# Mutations in a minibinder designed against PhnG

The target is the bacterial phosphonate C-P lyase system protein PhnG.

Target sequence: MKPDTMASSSMQPGITSRKRWMSVLAYAGSARLAEALARLAPPPSFEHVRPPEVGMVMVRGRADGNGGRFNLGEMTMTRCTVALPDGFIGHGYVTGRDKAHAELAAVFDALLQDPGRNPGLMDSVIIPLEREQLAARRAQNEKTAATRVNFFTMVRGED

Starting binder sequence: QKKVTAKILLKILEEPAALAADLGDEIKEQVKEIRKLIRKFAKAEGNEKKQEKLKREIYKKLDSIMIEALQNA

Folding the sequences together gives this model.
């Protein structure tokens, strides 16, 4: 099996890689992120631009891909924005009211933008959490697919 | 806590705008509206009440863009 070249290609710095780790951070357990942060030596310095704040946000959806957007409803979210001394800005957005989670997500988002820190943090924090989240999603999809296959077998005469 | 200036607001908009860029023209228009609000924020220097109101409005719109970007991640 070849060494992984897909991670290099699919994880180019930029929009796709950033959306990937921000999503992982948003679904992560705050205890896991706190442990990961505590292992950093020295601990990172940062300042709040937007301190952790709980609030309601309007969630919007799209009708049938026609481009029209509509309000789905309000959701409780916690958000935080931090700045590192070298100028990187991190954003944390998490559902619920966990201020520590939002802050940790913001700090890791900022750290991950640093090319010197990114490979280590991707390997030790983001990828392990992502695997757990994908495995859980895959297990749920396999239950759904198995149900559909049984239904299709009965309806379409497939064995 | 860092004082929030128009320059800082423009800097914190960079990542949400980039993250949302592939979500279509409506999001691009929302980014343009946020930039307009930031310009109004800069012009309101000296009017703390107006600047605070504009900052809250800017953050609300930024949060909406960020949440939509993350929903599609």
């Amino acid at each position: 099996m070849k060494p992984d070249t897909m991670a290099s290609s699919s994880m180019q710095p930029g929009i796709t890689s950033r959306k990937r780790w921000m999503s992982v951070l948003a679904y992560a357990g705050s205890a896991r992120l706190a442990e990961a942060l505590a292992r950093l030596a020295p601990p990172p310095s940062f300042e709040h631009v937007r301190p952790p704040e709980v609030g309601m946000v309007m969630v919007r959806g799209r009708a049938d891909g026609n481009g029209g957007r509509f309000n789905l409803g309000e959701m409780t979210m916690t958000r935080c924005t931090v700045a590192l001394p070298d100028g990187f800005i991190g954003h944390g957005y998490v559902t619920g009211r966990d201020k520590a989670h939002a802050e940790l997500a913001a700090v890791f988002d900022a750290l991950l933008q640093d090319p010197g820190r990114n490979p280590g943090l991707m390997d030790s924090v983001i990828i392990p959490l992502e695997r757990e989240q994908l495995a859980a999603r895959r297990a749920q999809n396999e239950k759904t697919a198995a149900t559909r296959v049984n239904f299709f077998t009965m309806v379409r005469g497939e064995d | 806590q860092k004082k929030v200036t128009a320059k800082i607001l423009l800097k914190i908009l960079e990542e949400p705008a980039a993250l949302a860029a592939d979500l279509g023209d409506e999001i691009k228009e929302q980014v343009k509206e946020i930039r307009k609000l930031i310009r109004k924020f800069a012009k309101a220097e000296g009017n703390e009440k107006k600047q605070e109101k504009l900052k809250r409005e800017i953050y609300k719109k930024l949060d909406s863009i960020m949440i939509e970007a993350l929903q599609n991640a």

All structures and changes in binding described here come from computation, not measurement.

## Ile27Leu and Tyr59Trp

The variant combining Ile27Leu and Tyr59Trp scores above the starting design. On the binder's third helix, Tyr59 packs against target Arg50, whereas Trp59 also reaches target Val49 and Thr81. Residue 27, in the second helix, only grazes target Arg69 in either form. The broader indole ring plausibly explains the gain by covering more surface, although neither mutation is tested alone. Both are carried forward.

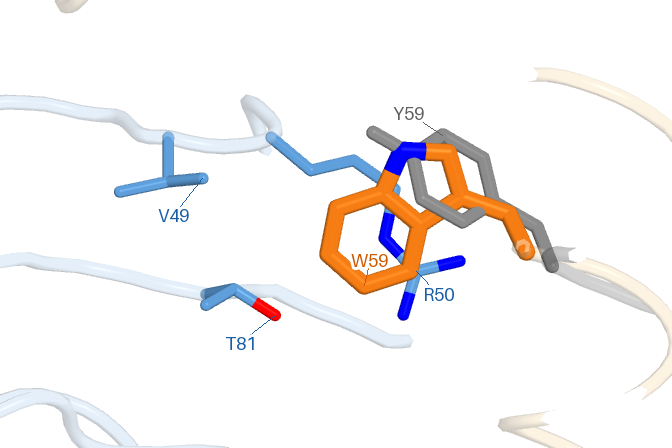
Tyr59Trp beside target Val49, Arg50 and Thr81, with the old side chain gray, the new one orange and target residues blue. Each close-up shows one of several predicted models, with close polar atoms joined by dashes; the text follows the consensus of the predictions, so the two can differ.

## Leu27Phe and Ala73Ile

With Leu27Phe and Ala73Ile, the binder scores level with the best design so far. Phe27 gives up a marginal contact with target Arg69, while the larger Ile73, at the binder's C-terminus, packs against target Lys19, which alanine only brushes. Binder Ile12 also loses its packing on target Ile89. These small changes may cancel, and neither mutation is kept.

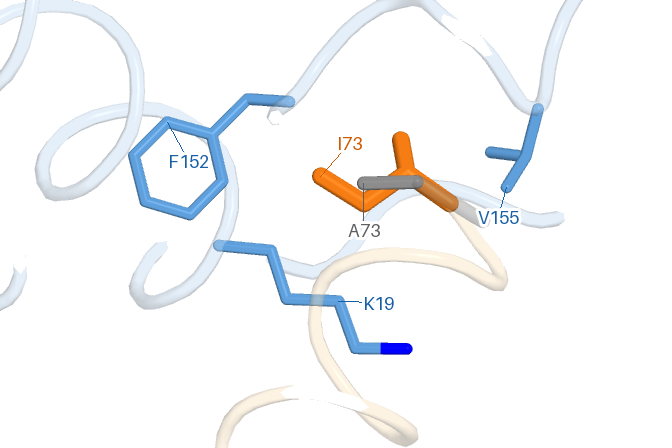
Ala73Ile with target Lys19, Phe152 and Val155.

## Glu15Gln and Gln30Arg

Together, Glu15Gln and Gln30Arg are predicted to boost binding. In the binder's first helix, Glu15 forms a salt bridge with target Arg18 and a hydrogen bond with target His91. Gln15 trades the salt bridge for packing on Arg18, keeps the His91 bond and adds another to the backbone of target Ile89. An amide can donate hydrogen bonds as well as accept them, which may suit this strand better than a carboxylate. Arg30 makes no lasting target contact, but its contribution cannot be separated. Both mutations are retained.

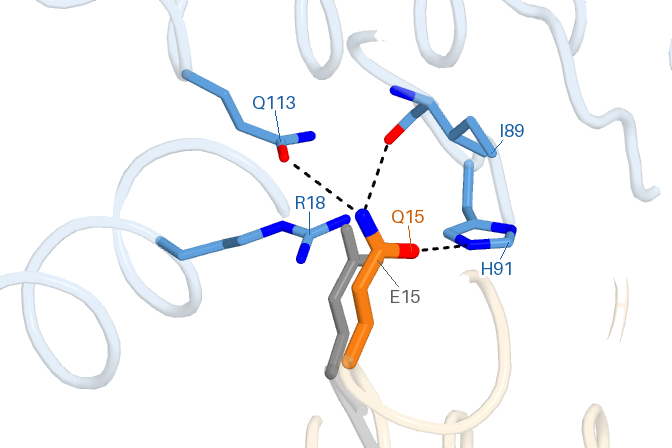
Glu15Gln among target Arg18, Ile89, His91 and Gln113.

## Gln1Ser and Lys61Arg

Gln1Ser with Lys61Arg leaves predicted binding essentially unchanged. At the binder's N-terminus, Gln1 rests on target Pro51, while the shorter serine only skims target His48 and Pro51. Residue 61, in the third helix, has no stable target contact as either base. Binder Glu26 gains a salt bridge to target Arg69, perhaps offset by binder Arg30 approaching that same positive charge. The pair is set aside.

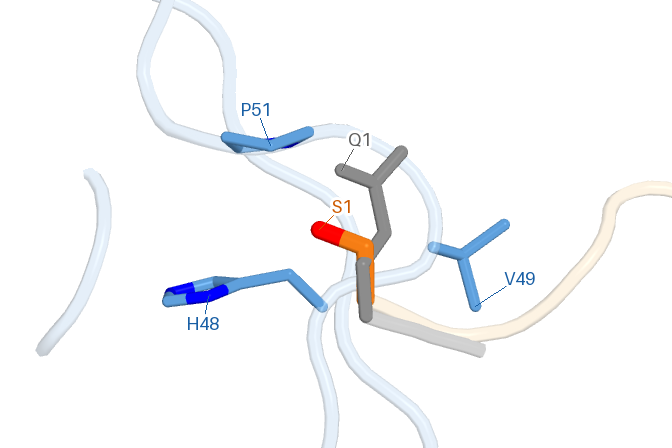
Gln1Ser near target His48, Val49 and Pro51.

## Ala18Lys and Asp63Asn

The variant carrying Ala18Lys and Asp63Asn scores far below the best design so far and is dropped. It cannot be placed reliably on the target, so only the earlier contacts can be read. Binder Asp63, in the third helix, forms salt bridges with target Arg50 and Arg79, and both packs against and hydrogen-bonds to target Tyr93. Neutral asparagine would forfeit those salt bridges. In the first helix, lysine would put a long, charged chain where Ala18 fits against target Ile15. Either change could be responsible.

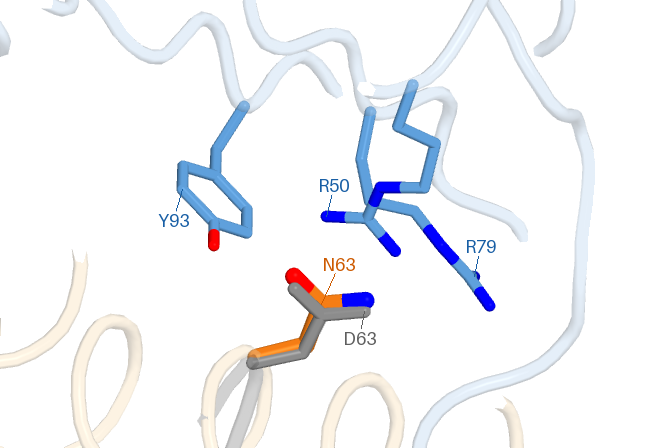
Asp63Asn with target Arg50, Arg79 and Tyr93, the variant being overlaid on the earlier design's pose.

## Ile12Ser and Trp59Ser

Introducing Ile12Ser and Trp59Ser is predicted to diminish binding sharply. Binder Ser12, in the first helix, makes a backbone hydrogen bond to target His91 but lacks isoleucine's packing on target Ile89. Ser59 scarcely reaches target Arg50 and leaves target Val49 and Thr81 altogether. Binder Met66 and Ile67 also lose packing on target His91 and Tyr93, respectively. Replacing two large hydrophobic side chains with small polar ones probably leaves the target's strands poorly covered. Neither is adopted.

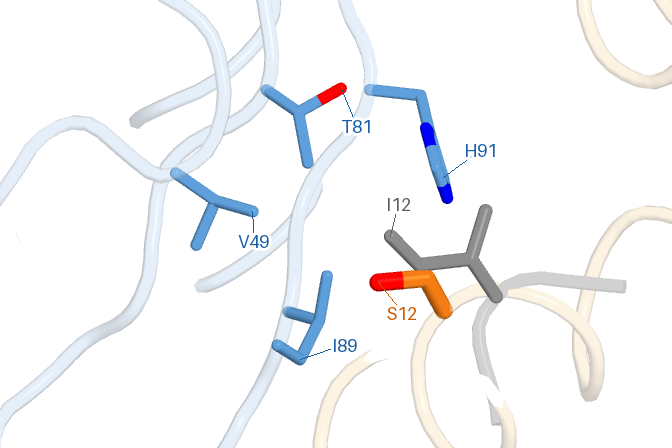
Ile12Ser with target Val49, Thr81, Ile89 and His91.

## Ala20Gly and Lys40Glu

Combining Ala20Gly and Lys40Glu gives a variant that scores above the best design so far. Neither binder position, in the first and second helices respectively, holds a contact with the target before or after, so contacts do not explain the gain. Glycine might ease the turn after the first helix, or the added negative charge might complement a site rich in arginine, but both ideas are conjecture. The two mutations are carried forward.

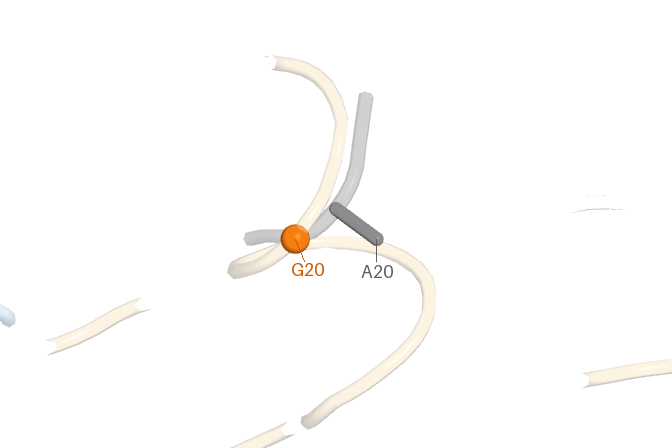
Ala20Gly, with no target residue near enough to draw.

## Gln1Ser and Glu33Lys

A variant with Gln1Ser and Glu33Lys scores below the best design so far and is not kept. Ser1 loosens the packing of Gln1 on target His48 and Pro51, while residue 33, in the second helix, engages the target in neither form. Elsewhere, binder Gln15 loses both hydrogen bonds, and binder Asp22 loses its salt bridge to target Lys19. Since Gln1Ser was tolerated earlier, an indirect effect of the charge reversal is the likelier cause, though it is not isolated.

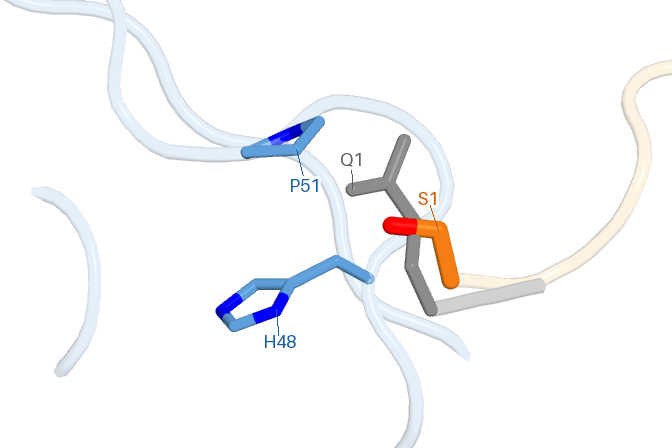
Gln1Ser alongside target His48 and Pro51.

## Gln1Ser and Glu26Ser

Pairing Gln1Ser with Glu26Ser makes no appreciable difference to predicted binding. Ser1 again has only a light hold on target His48 and Pro51. Binder Glu26, in the second helix, forms salt bridges with target Arg60 and Arg69 in the starting design, but has no persistent contact in the best design so far. That may be why serine is tolerated. Neither mutation is retained.

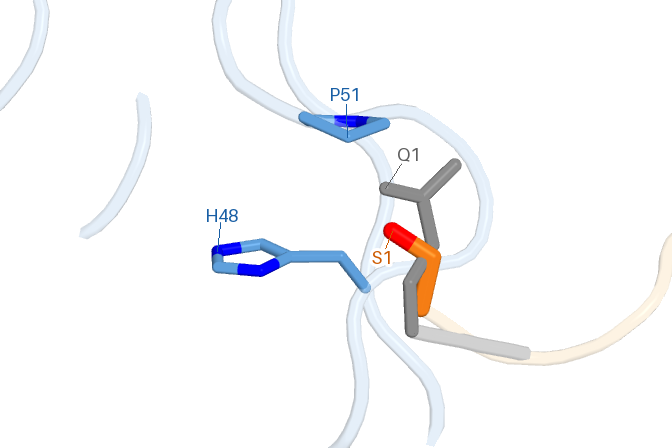
Gln1Ser facing target His48 and Pro51.

## Gln1Ser and Lys7Glu

When Gln1Ser accompanies Lys7Glu, the variant scores on a par with the best design so far, which stays in place. The N-terminal packing on target His48 and Pro51 weakens as before, and residue 7, in the first helix, makes no steady contact with either charge. Adding negative charge to the binder therefore does not appear to be a general route to improvement.

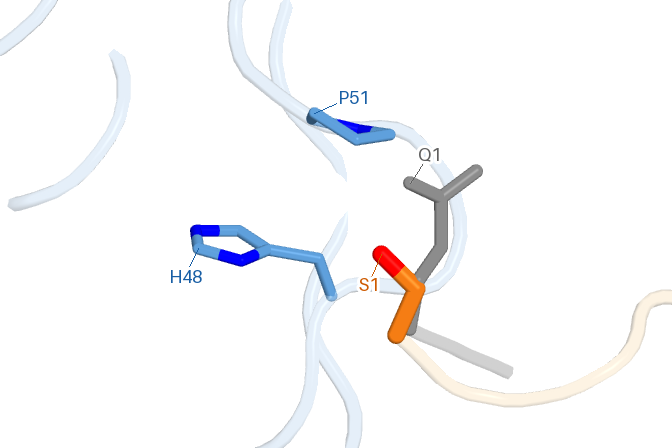
Gln1Ser next to target His48 and Pro51.

## Val4Lys and Gln15Tyr

Val4Lys and Gln15Tyr are jointly predicted to diminish binding. In the binder's N-terminal loop, Lys4 abandons valine's hydrophobic contact with target Val49, and nearby Lys2 loses its salt bridge to target Glu47 and its backbone hydrogen bond to target His48. Tyr15 packs on target Arg18 and Met22 but makes neither of glutamine's hydrogen bonds to target Ile89 and His91. The new aromatic packing seems insufficient to offset the losses at these two sites, and both mutations are discarded.

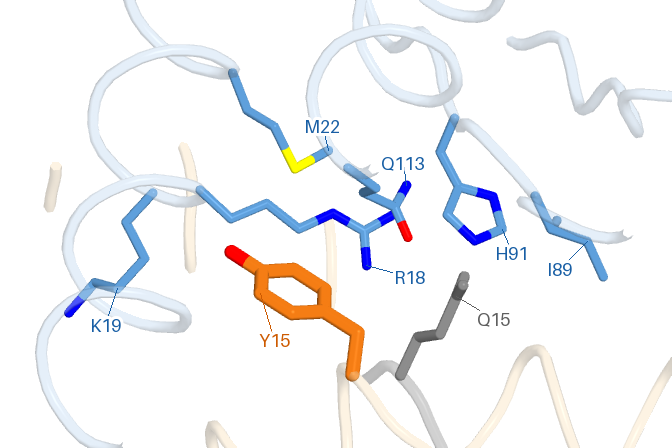
Gln15Tyr with target Arg18, Lys19, Met22, Ile89, His91 and Gln113.

## Gln1Ser and Asp25Pro

Predicted binding holds steady with Gln1Ser and Asp25Pro. Serine once more makes only glancing contact with target His48 and Pro51, suggesting that glutamine's packing there matters little. Binder residue 25 has no lasting target contact in either form and lies at the start of the second helix, where proline is generally well accommodated. The pair is not adopted.

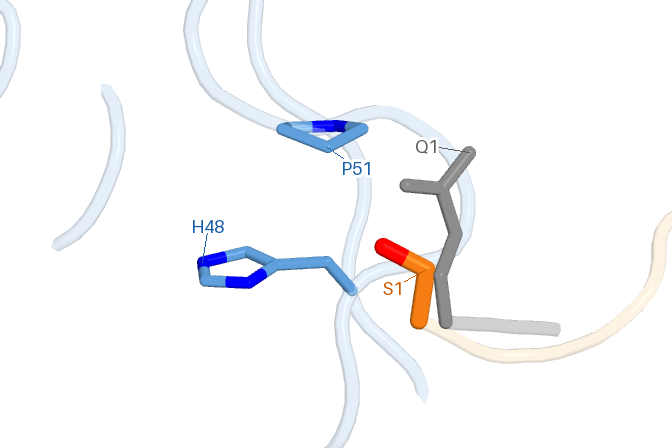
Gln1Ser close to target His48 and Pro51.

## Asp25Pro and Glu48Asp

The combination of Asp25Pro and Glu48Asp scores about the same as the best design so far, which is unchanged. Neither binder position engages the target, before or after. Proline is again tolerated, and the mutation in the third helix shortens an acidic side chain while preserving its charge, so little effect would be expected.

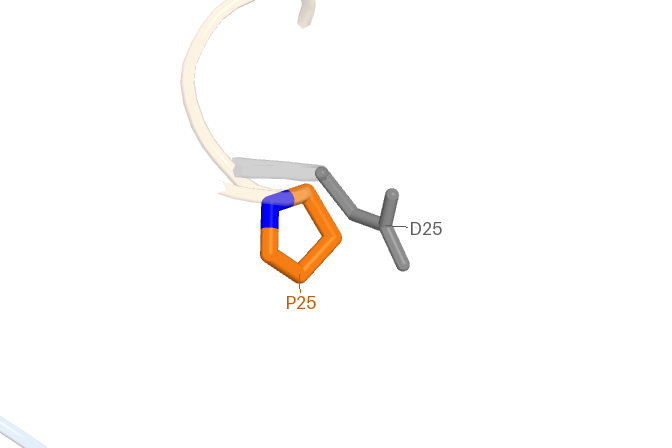
Asp25Pro, with no target residue within drawing range.

## Leu23Phe and Gln71Lys

With Leu23Phe and Gln71Lys, the variant scores below the best design so far. In the loop after the binder's first helix, Phe23 loses leucine's faint contact with target Arg69, and neighbouring Asp22 loses its salt bridge to target Lys19. Residue 71, in the third helix, grazes target Val59 and Arg60 in both forms. The bulkier ring may disturb the loop, and lysine may be repelled by Arg60, but these effects cannot be separated. Both mutations are left behind.

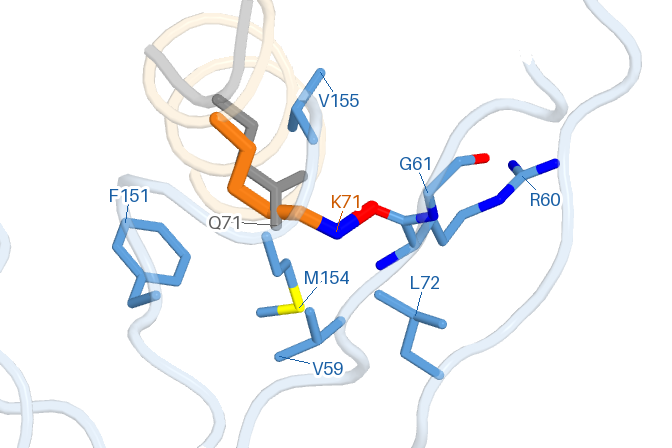
Gln71Lys with target Val59, Arg60, Gly61, Leu72, Phe151, Met154 and Val155.

## Glu68Ile and Ala69Val

Glu68Ile together with Ala69Val is predicted to diminish binding greatly, and the variant yields no dependable model of the complex. In the best design so far, binder Glu68 lies lightly against target Arg60 and Arg69, and the backbone of binder Ala69 hydrogen-bonds to target Lys19. The mutations remove an acid near two arginines and put two adjacent β-branched residues into the third helix, which could destabilise it or crowd the interface. Neither is kept.

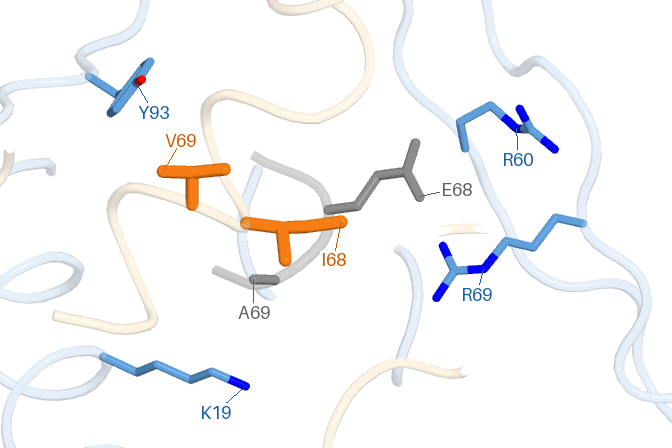
Glu68Ile and Ala69Val with target Lys19, Arg60, Arg69 and Tyr93, the variant being superposed on the earlier design's pose.

## Ile12Met and Leu70Val

The variant bearing Ile12Met and Leu70Val scores far below the best design so far and is not carried forward. Binder Met12 still packs on target Ile89, as isoleucine does. In the third helix, Leu70 covers target Lys19 and Met22, whereas the shorter valine reaches only Met22. This modest loss does not fully explain so large a drop. Valine's weaker helix preference or methionine's different shape may contribute.

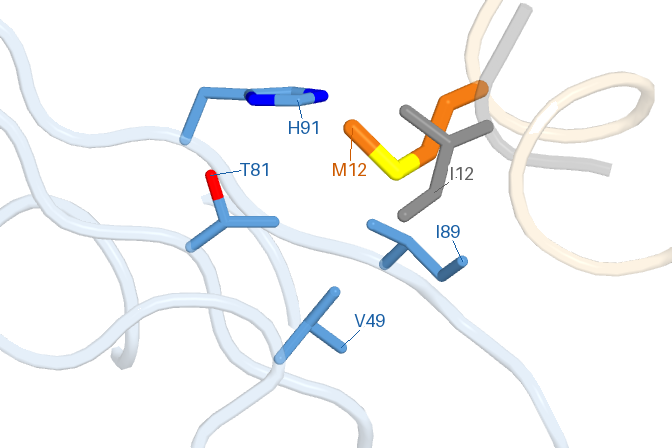
Ile12Met with target Val49, Thr81, Ile89 and His91.

## What the predictions favor

The best design overall carries Glu15Gln, Ala20Gly, Ile27Leu, Gln30Arg, Lys40Glu and Tyr59Trp. It scores far above the starting design, and its interface is modelled with confidence.

Final binder sequence: QKKVTAKILLKILEQPAALGADLGDELKERVKEIRKLIREFAKAEGNEKKQEKLKREIWKKLDSIMIEALQNA

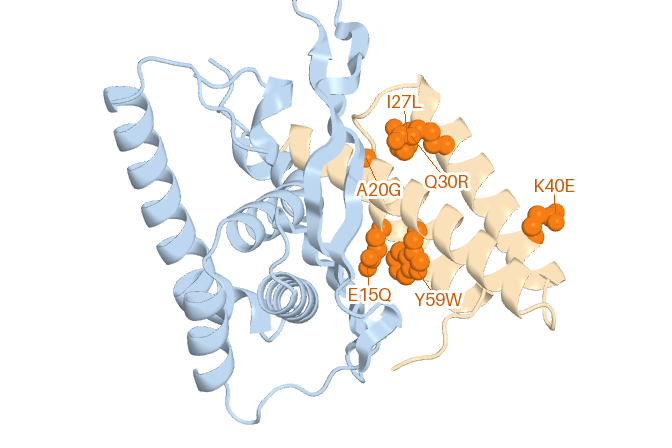
The final complex, with the target pale blue, the binder pale orange and side chains that differ from the start as orange spheres.

Because the mutations come in pairs, preferences at single positions remain inferences. On the target's strands, the predictions favor a large aromatic residue at binder position 59, over target Val49, Arg50 and Thr81, and an aspartate at 63, paired with target Arg50 and Arg79. They favor isoleucine at binder position 12, against target Ile89, and a hydrogen-bonding amide at 15, serving target Ile89 and His91. Binder Met66 and Ile67 add hydrophobic packing around target Tyr93, and binder Val4 covers target Val49.

Along the target helix bearing Lys19 and Met22, the favored arrangement has leucines at binder positions 19 and 70, a small residue at 69 and an acid at 22. Binder positions 1, 7, 25, 26, 48 and 61 tolerate the substitutions tried. The predictions argue against shrinking the hydrophobic anchors, neutralising binder Asp63, placing β-branched residues at binder positions 68 to 70, and introducing lysine at 4, 18, 33 or 71.